The target is the ATP-dependent Clp protease adapter protein ClpS from Cyclonatronum.

Target sequence: MKTIQSPGDPVSKSLFQRFSGPQEYDPENEDSFGPAEEVKDKVEEPPRYVVYLLNDDYSTFDFVVHVLVSIFRKSVEDAIRITNEVHHKGKGVCGMYTRQIAETKIMLVEEASSSAGFPLRAVMEEA

Starting nanobody (VHH), numbered sequentially along its chain: DVQLVESGGGLVQPGGSLRLSCAASESISSSRPMAWYRQGPGEQRELVAVIISPRLIFYADSVKGRFTISRDNAKNMVYLLMSNLRPEDTAVYYCNRVSEDPWGQGTQVTVSS

Modelled complex:
């Protein structure tokens, strides 16, 4: 996590929201594959899924950056680049994950969007 | 092509303050993130602060609480107010639209007794 924070607001400068910087790369093993009970059956490797954010006419630039930093653990610079891709190309790649993790990321985006009042959506596609 | 010109650097004693300014050659959308970077001797350029909107601003840990980024869209200006400066803040400071070429010449800040 690194960190950055920002508090944005004019009022709460000391927010504990850490939108910190170059967390390119996650503090820990972000690609943690699930619970300990995961079966390591080598007959077939689990499929991987690419998660995208989709453009819309209402979500603000800063909200999309916030989602990329907080949910997808992107560095601020990468979050800005991906947000520009979403705006200009209609969608932007957020990461590649196993199915359960991808589904969790999508759910978190939907919850953050609903809570903030934006229609931002994430979708997944098998890689 | 938007050109960005940094100014306001100089020699200052530890504990001092400076305000850097970044003038854009033309209007930059208020939704466009703007950033300050710095590069010390022999080091890679590093992100110092980013302003995405009045409500979303990021700082490197090393400057948090001491530096403030702001912008004045009517004047096409971005600022970095630096307080409680330390020798390790010595660097060339650059304003940028977040890692986009071309980079300006930067403005030198030297913190030394």
């Amino acid at each position: 996590m690194k960190t950055i924070q920002s508090p944005g607001d004019p009022v709460s400068k000391s927010l504990f929201q850490r939108f910190s910087g170059p967390q390119e790369y996650d503090p820990e093993n972000e690609d943690s594959f699930g619970p300990a009970e995961e079966v390591k059956d080598k007959v077939e490797e689990p499929p991987r899924y690419v998660v995208y954010l989709l453009n819309d006419d209402y979500s603000t630039f800063d909200f999309v950056v916030h989602v990329l930093v907080s949910i997808f653990r992107k560095s601020v610079e990468d979050a800005i680049r991906i947000t520009n891709e979403v705006h200009h190309k209609g969608k932007g790649v957020c990461g590649m994950y196993t199915r359960q993790i991808a589904e969790t990321k999508i759910m978190l985006v939907e919850e953050a969007s609903s809570s903030a009042g934006f229609p931002l959506r994430a979708v997944m596609e098998e890689a | 092509d938007v050109q960005l010109v940094e100014s306001g650097g100089g020699l200052v004693q530890p504990g001092g303050s400076l305000r850097l300014s970044c003038a854009a050659s033309e209007s930059i959308s208020s939704s466009r993130p703007m950033a300050w970077y710095r590069q010390g001797p022999g080091e890679q350029r590093e992100l110092v602060a980013v302003i995405i909107s009045p409500r979303l601003i990021f700082y490197a840990d090393s400057v948090k609480g001491r530096f403030t980024i702001s912008r004045d869209n009517a004047k096409n200006m971005v600022y970095l107010l630096m307080s409680n400066l330390r020798p390790e803040d010595t660097a060339v400071y650059y304003c940028n639209r977040v890692s986009e070429d071309p980079w300006g010449q930067g403005t030198q800040v030297t913190v030394s007794s």

Every structure and outcome here is computed, not measured in an assay.

Would the binder bind better or worse after Pro33→Val in CDR1?

Prediction: Far worse. In the starting design, our first incumbent, Pro33 rests against the target's Phe61 and Ile80. With valine, no reliable binding pose emerges. Both residues are small and nonpolar, so the ring's shape or its restraint on the backbone probably matters. Proline stays.

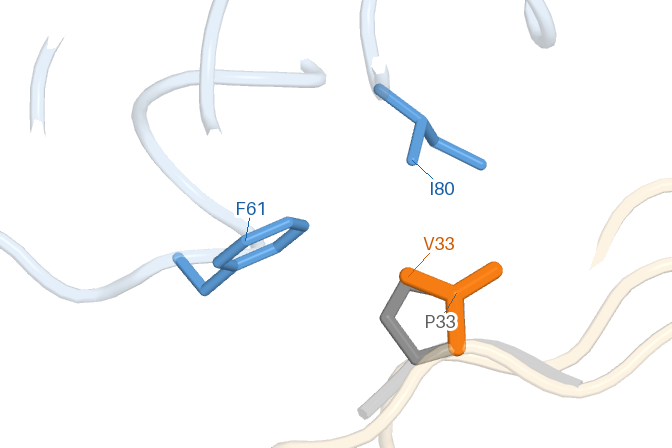
Pro33→Val beside target Phe61 and Ile80, with the old side chain gray, the new one orange and target residues blue. Here and below, any dashes link polar atoms that lie close in one sampled model; the text goes by what most predictions agree on, which may be fewer bonds.

Does Val50→Pro in CDR2 leave the target bound more firmly than the incumbent does?

Prediction: No, far less firmly. Val50 makes a hydrophobic contact with the target's Val76, whereas the variant cannot be placed with confidence. Proline lacks a backbone NH and fits poorly in β-strands, so it may distort the strand leading into the CDR2 loop. Valine is retained.

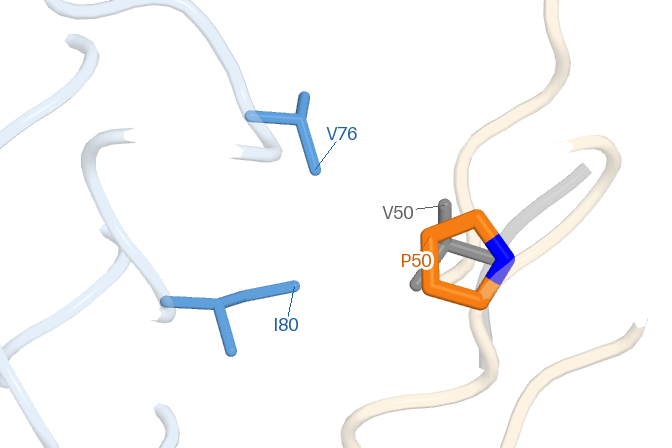
Val50→Pro with target Val76 and Ile80.

Do Ile52→Ser in CDR2 and Ser99→Arg in CDR3 together favor or disfavor binding?

Prediction: They strongly disfavor it. Binder Ile52 lies against the target's Phe61, Asp62, Val65 and Ile80, and Ser99 hydrogen-bonds to target Glu77. The variant has no dependable pose. Serine could leave a largely hydrophobic patch uncovered, and arginine could be too long for its site, but their effects cannot be separated. Both mutations are dropped.

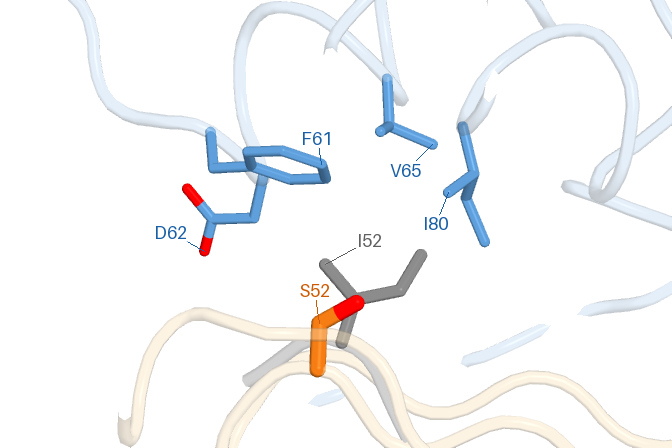
Ile52→Ser with target Phe61, Asp62, Val65 and Ile80.

Does binding survive Val98→Arg in CDR3 intact?

Prediction: No, it weakens greatly. Val98 nestles against the target's Glu77 and Ile80, and with arginine the complex becomes uncertain. A positive charge near a glutamate looks attractive, but a long, charged side chain is probably a poor substitute for a compact nonpolar one beside Ile80. The incumbent stands.

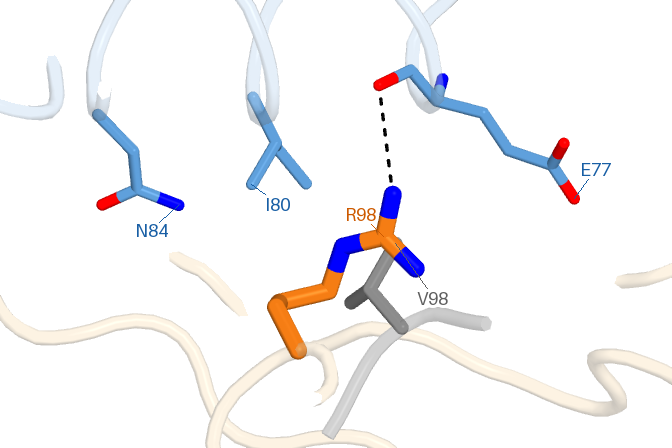
Val98→Arg with target Glu77, Ile80 and Asn84.

True or false: relative to the incumbent, Arg55→Lys in CDR2 would favor binding.

Prediction: False; it would disfavor binding. Arg55 forms a salt bridge with the target's Asp62. Lys55 holds no lasting contact with the target, and the binder adopts a different pose. Charge alone seems insufficient: arginine reaches farther, and its guanidinium group can engage both oxygens of a carboxylate. Arginine stays.

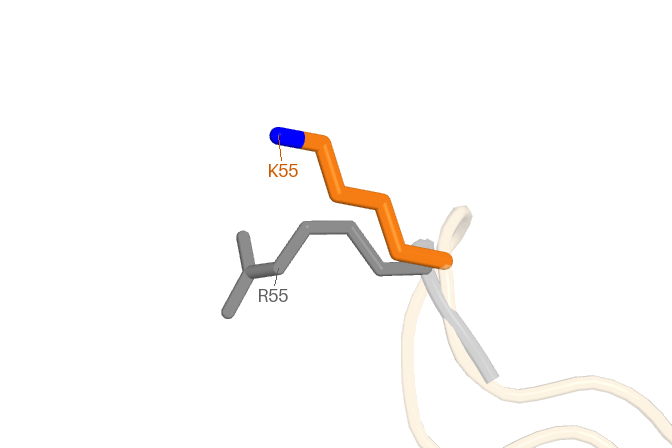
Arg55→Lys, with no target residue close enough to be drawn.

Does Ile57→Leu in CDR2 reduce binding to the target?

Prediction: Yes, it reduces it. Ile57 only grazes Ile4 near the target's N-terminus, yet the leucine variant yields no trustworthy pose. So faint a contact does not explain the result. The mutation is set aside.

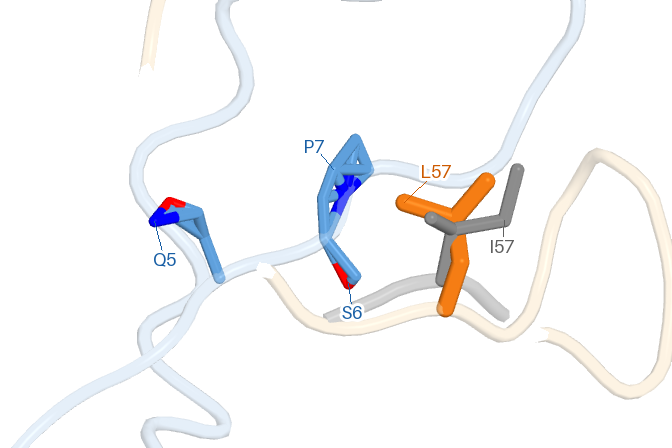
Ile57→Leu with target Gln5, Ser6 and Pro7.

Would the binder bind better or worse after Phe58→Tyr in CDR2?

Prediction: Neither, it should be similar. Phe58 leans on the target's Ile4 and Val76, while Tyr58 meets Val69 and Val76. The pose shifts, and binder Val98 loses its contact with target Glu77. Either aromatic ring appears able to cover Val76, with the added hydroxyl bringing no net benefit. The incumbent keeps phenylalanine.

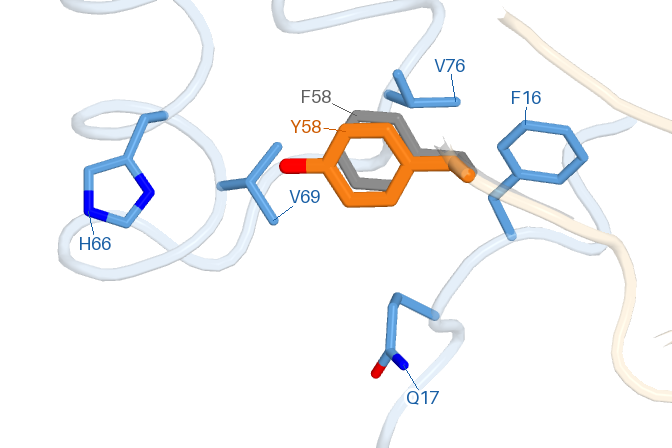
Phe58→Tyr with target Phe16, Gln17, His66, Val69 and Val76.

With Leu56→Phe in CDR2 and Val98→Leu in CDR3, is the target held more firmly than by the incumbent?

Prediction: No, much less firmly. Leu56 sits against the target's Asp62 and Val65, and Val98 against Glu77 and Ile80. No convincing arrangement remains after the swap. Both mutations preserve hydrophobicity but add bulk, which suggests crowding, although either could be responsible. Neither is kept.

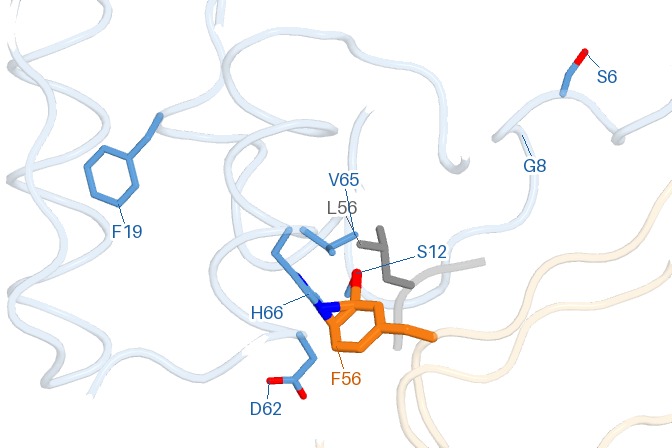
Leu56→Phe with nearby target residues including Phe19, Asp62, Val65 and His66.

Does Val98→His in CDR3 favor or disfavor binding?

Prediction: It strongly disfavors it. Valine's fit against target Glu77 and Ile80 again gives way to an unresolved pose. Histidine is a larger, polar ring. Every replacement tried here so far is bigger than valine, so limited room is a plausible common cause. Val98 remains.

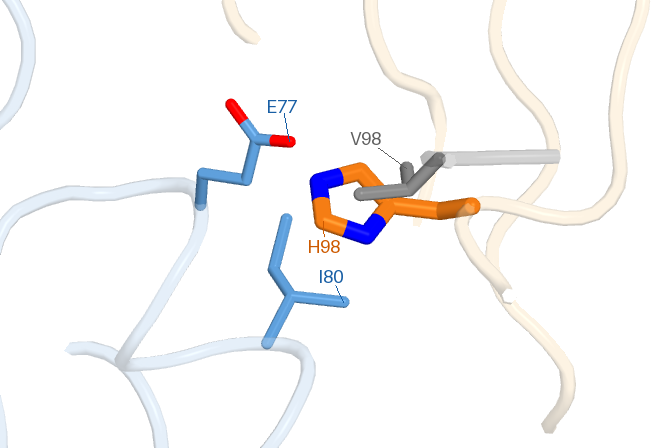
Val98→His with target Glu77 and Ile80.

Does binding survive Ser29→Pro in CDR1 intact?

Prediction: Yes, and it improves. Neither serine nor proline at this position makes steady contact with the target, so contacts do not account for the gain. Proline may stiffen the loop that carries Pro33 in a useful shape. This variant becomes the incumbent.

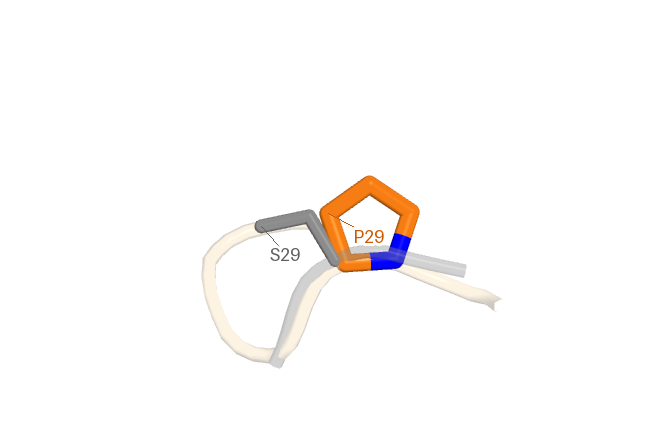
Ser29→Pro, with no target residue near enough to be drawn.

True or false: relative to the new incumbent, Ser99→Gly in CDR3 would favor binding.

Prediction: False; it would strongly disfavor binding. Ser99 hydrogen-bonds to the target's Glu77, and the glycine variant finds no reliable pose. Glycine removes the hydroxyl and loosens the backbone, and either effect could be costly in this particular design. Serine is retained.

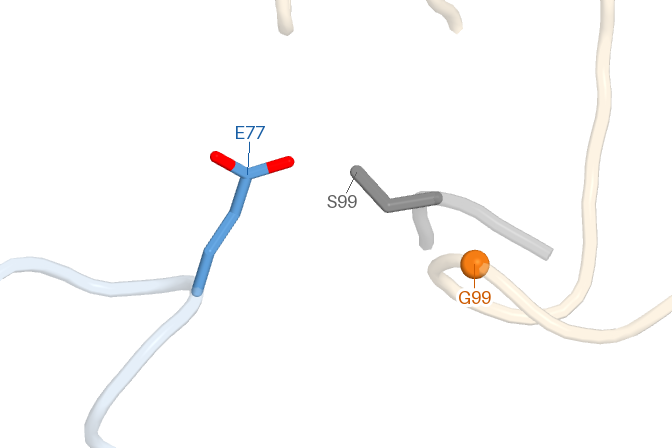
Ser99→Gly with target Glu77.

Does Ile52→Tyr in CDR2 reduce binding to the target?

Prediction: Yes, it reduces it sharply. Ile52 fits among the target's Phe61, Asp62, Val65 and Ile80, but with tyrosine the binder cannot be confidently positioned. The large ring probably overfills this space, and it may also bury a hydroxyl without a partner. The incumbent is unchanged.

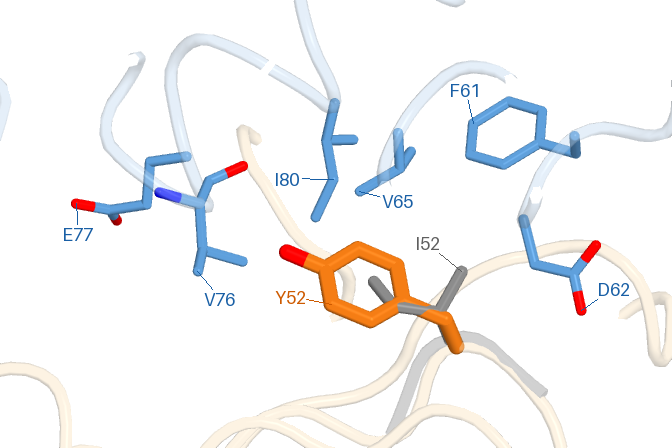
Ile52→Tyr with target Phe61, Asp62, Val65, Val76, Glu77 and Ile80.

Would the binder bind better or worse after Ile57→Lys in CDR2 and Glu100→Lys in CDR3?

Prediction: Better. In the incumbent, neither position keeps a steady contact with the target. Afterward, Lys57 just brushes target Phe19, and Lys100 still has no consistent partner. The pose shifts: binder Phe58 gains contact with target Val65, while framework Tyr37 stops packing against target Glu77.

The pair makes the binder more positive, which may suit a site bearing Asp62 and Glu77. No new salt bridge appears, however, and neither mutation can be credited alone. Both pass into the new incumbent.

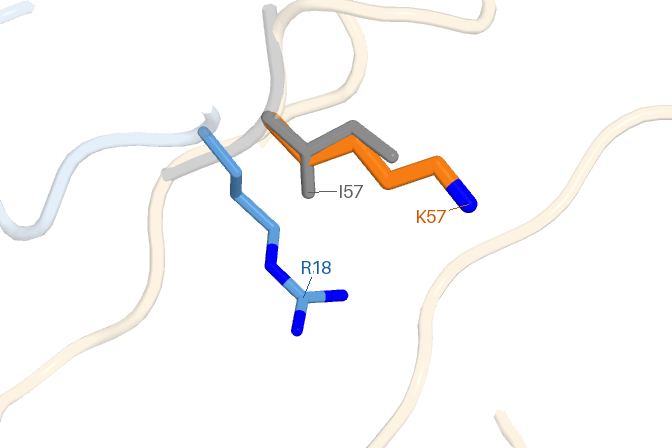
Ile57→Lys with target Arg18.

Does Ile52→Val in CDR2 leave the target bound more firmly than the incumbent does?

Prediction: Yes, more firmly. Valine keeps isoleucine's contacts with the target's Phe61, Asp62 and Val65 but gives up Ile80, and the pose shifts. It is still nonpolar and β-branched, unlike serine or tyrosine, and being one carbon smaller than isoleucine may let the surrounding residues settle more comfortably. Val52 is carried forward.

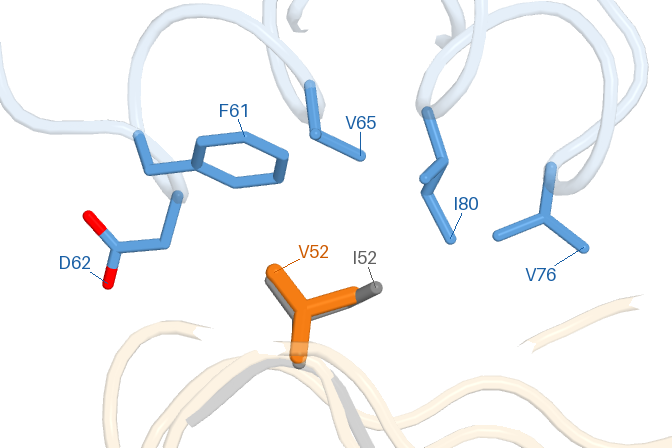
Ile52→Val with target Phe61, Asp62, Val65, Val76 and Ile80.

In this incumbent, does Ser99→Gly in CDR3 favor or disfavor binding?

Prediction: It does neither. The hydrogen bond to target Glu77 disappears, Gly99 has no lasting target contact, and the pose shifts, yet the variant fares about as well. The same mutation was very damaging before Lys57, Lys100 and Val52 arrived, so the interface may now depend less on that bond. With nothing gained, Ser99 stays.

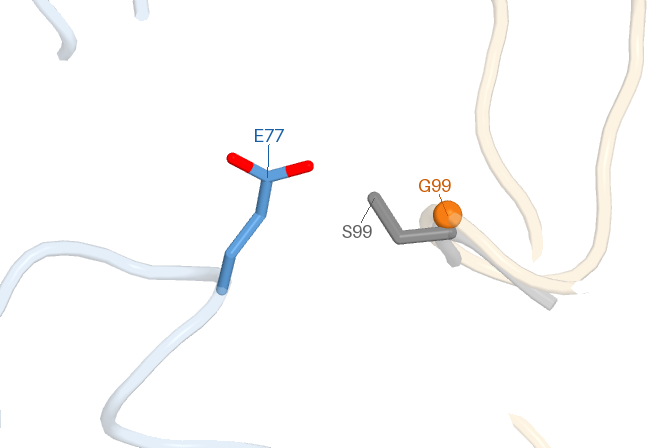
Ser99→Gly beside target Glu77.

Does binding survive Val52→Tyr and Arg55→Ser, both in CDR2, intact?

Prediction: No, it weakens greatly. Val52 contacts the target's Phe61, Asp62 and Val65, and Arg55 makes the salt bridge to Asp62. The variant has no credible pose. Tyrosine at 52 was already harmful alone, and serine cannot form a salt bridge, so both may contribute, in unknown proportions. Neither is adopted.

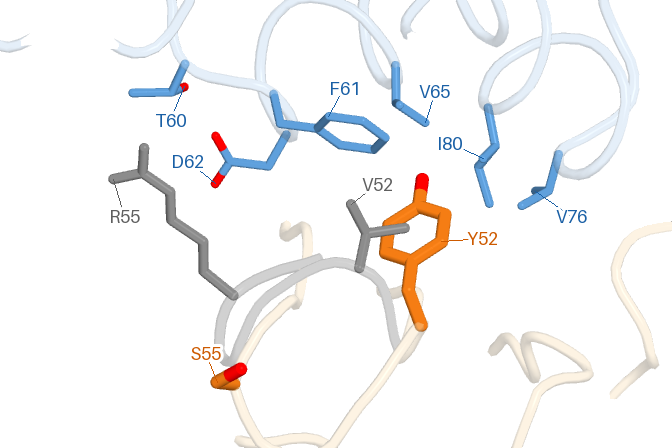
Val52→Tyr and Arg55→Ser with target Thr60, Phe61, Asp62, Val65, Val76 and Ile80.

The best design overall carries Ser29→Pro, Ile52→Val, Ile57→Lys and Glu100→Lys. It is predicted to bind far better than the starting design, with a confidently modelled interface.

Final sequence: DVQLVESGGGLVQPGGSLRLSCAASESIPSSRPMAWYRQGPGEQRELVAVIVSPRLKFYADSVKGRFTISRDNAKNMVYLLMSNLRPEDTAVYYCNRVSKDPWGQGTQVTVSS

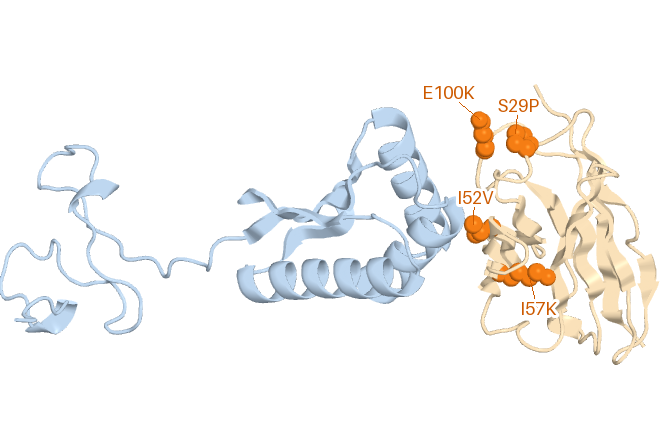
The final complex, with the target pale blue, the binder pale orange and the side chains that differ from the start as orange spheres.

On this target, the predictions favor compact nonpolar side chains over a helical patch formed by Phe61, Val65, Val69, Val76 and Ile80. Binder Pro33 covers Phe61 and Ile80, Val50 meets Val76, Val52 lies against Phe61, Asp62 and Val65, and Val98 meets Glu77 and Ile80. Leu56 rests on Asp62, Val65 and His66, while Phe58 spans Val65, Val69 and Val76. Tyrosine at 58 did about as well in the starting design.

The target's two acidic residues at this site call for polar partners. Asp62 takes a salt bridge from binder Arg55 and a hydrogen bond from Ser53. Glu77 hydrogen-bonds to Tyr37 and Ser99, with Leu47 and, once again, Tyr37 packing against it. The Ser99 bond appears dispensable in the final design, though glycine there was costly earlier. Away from the main contacts, the predictions favor proline at 29 and the pair of lysines at 57 and 100, possibly through loop rigidity and overall charge.

They disfavor tyrosine at 52, larger residues at 98, proline at 50, valine at 33, lysine at 55 and leucine at 57. At the positions that carry this interface, size and shape appear to matter as much as hydrophobicity or charge.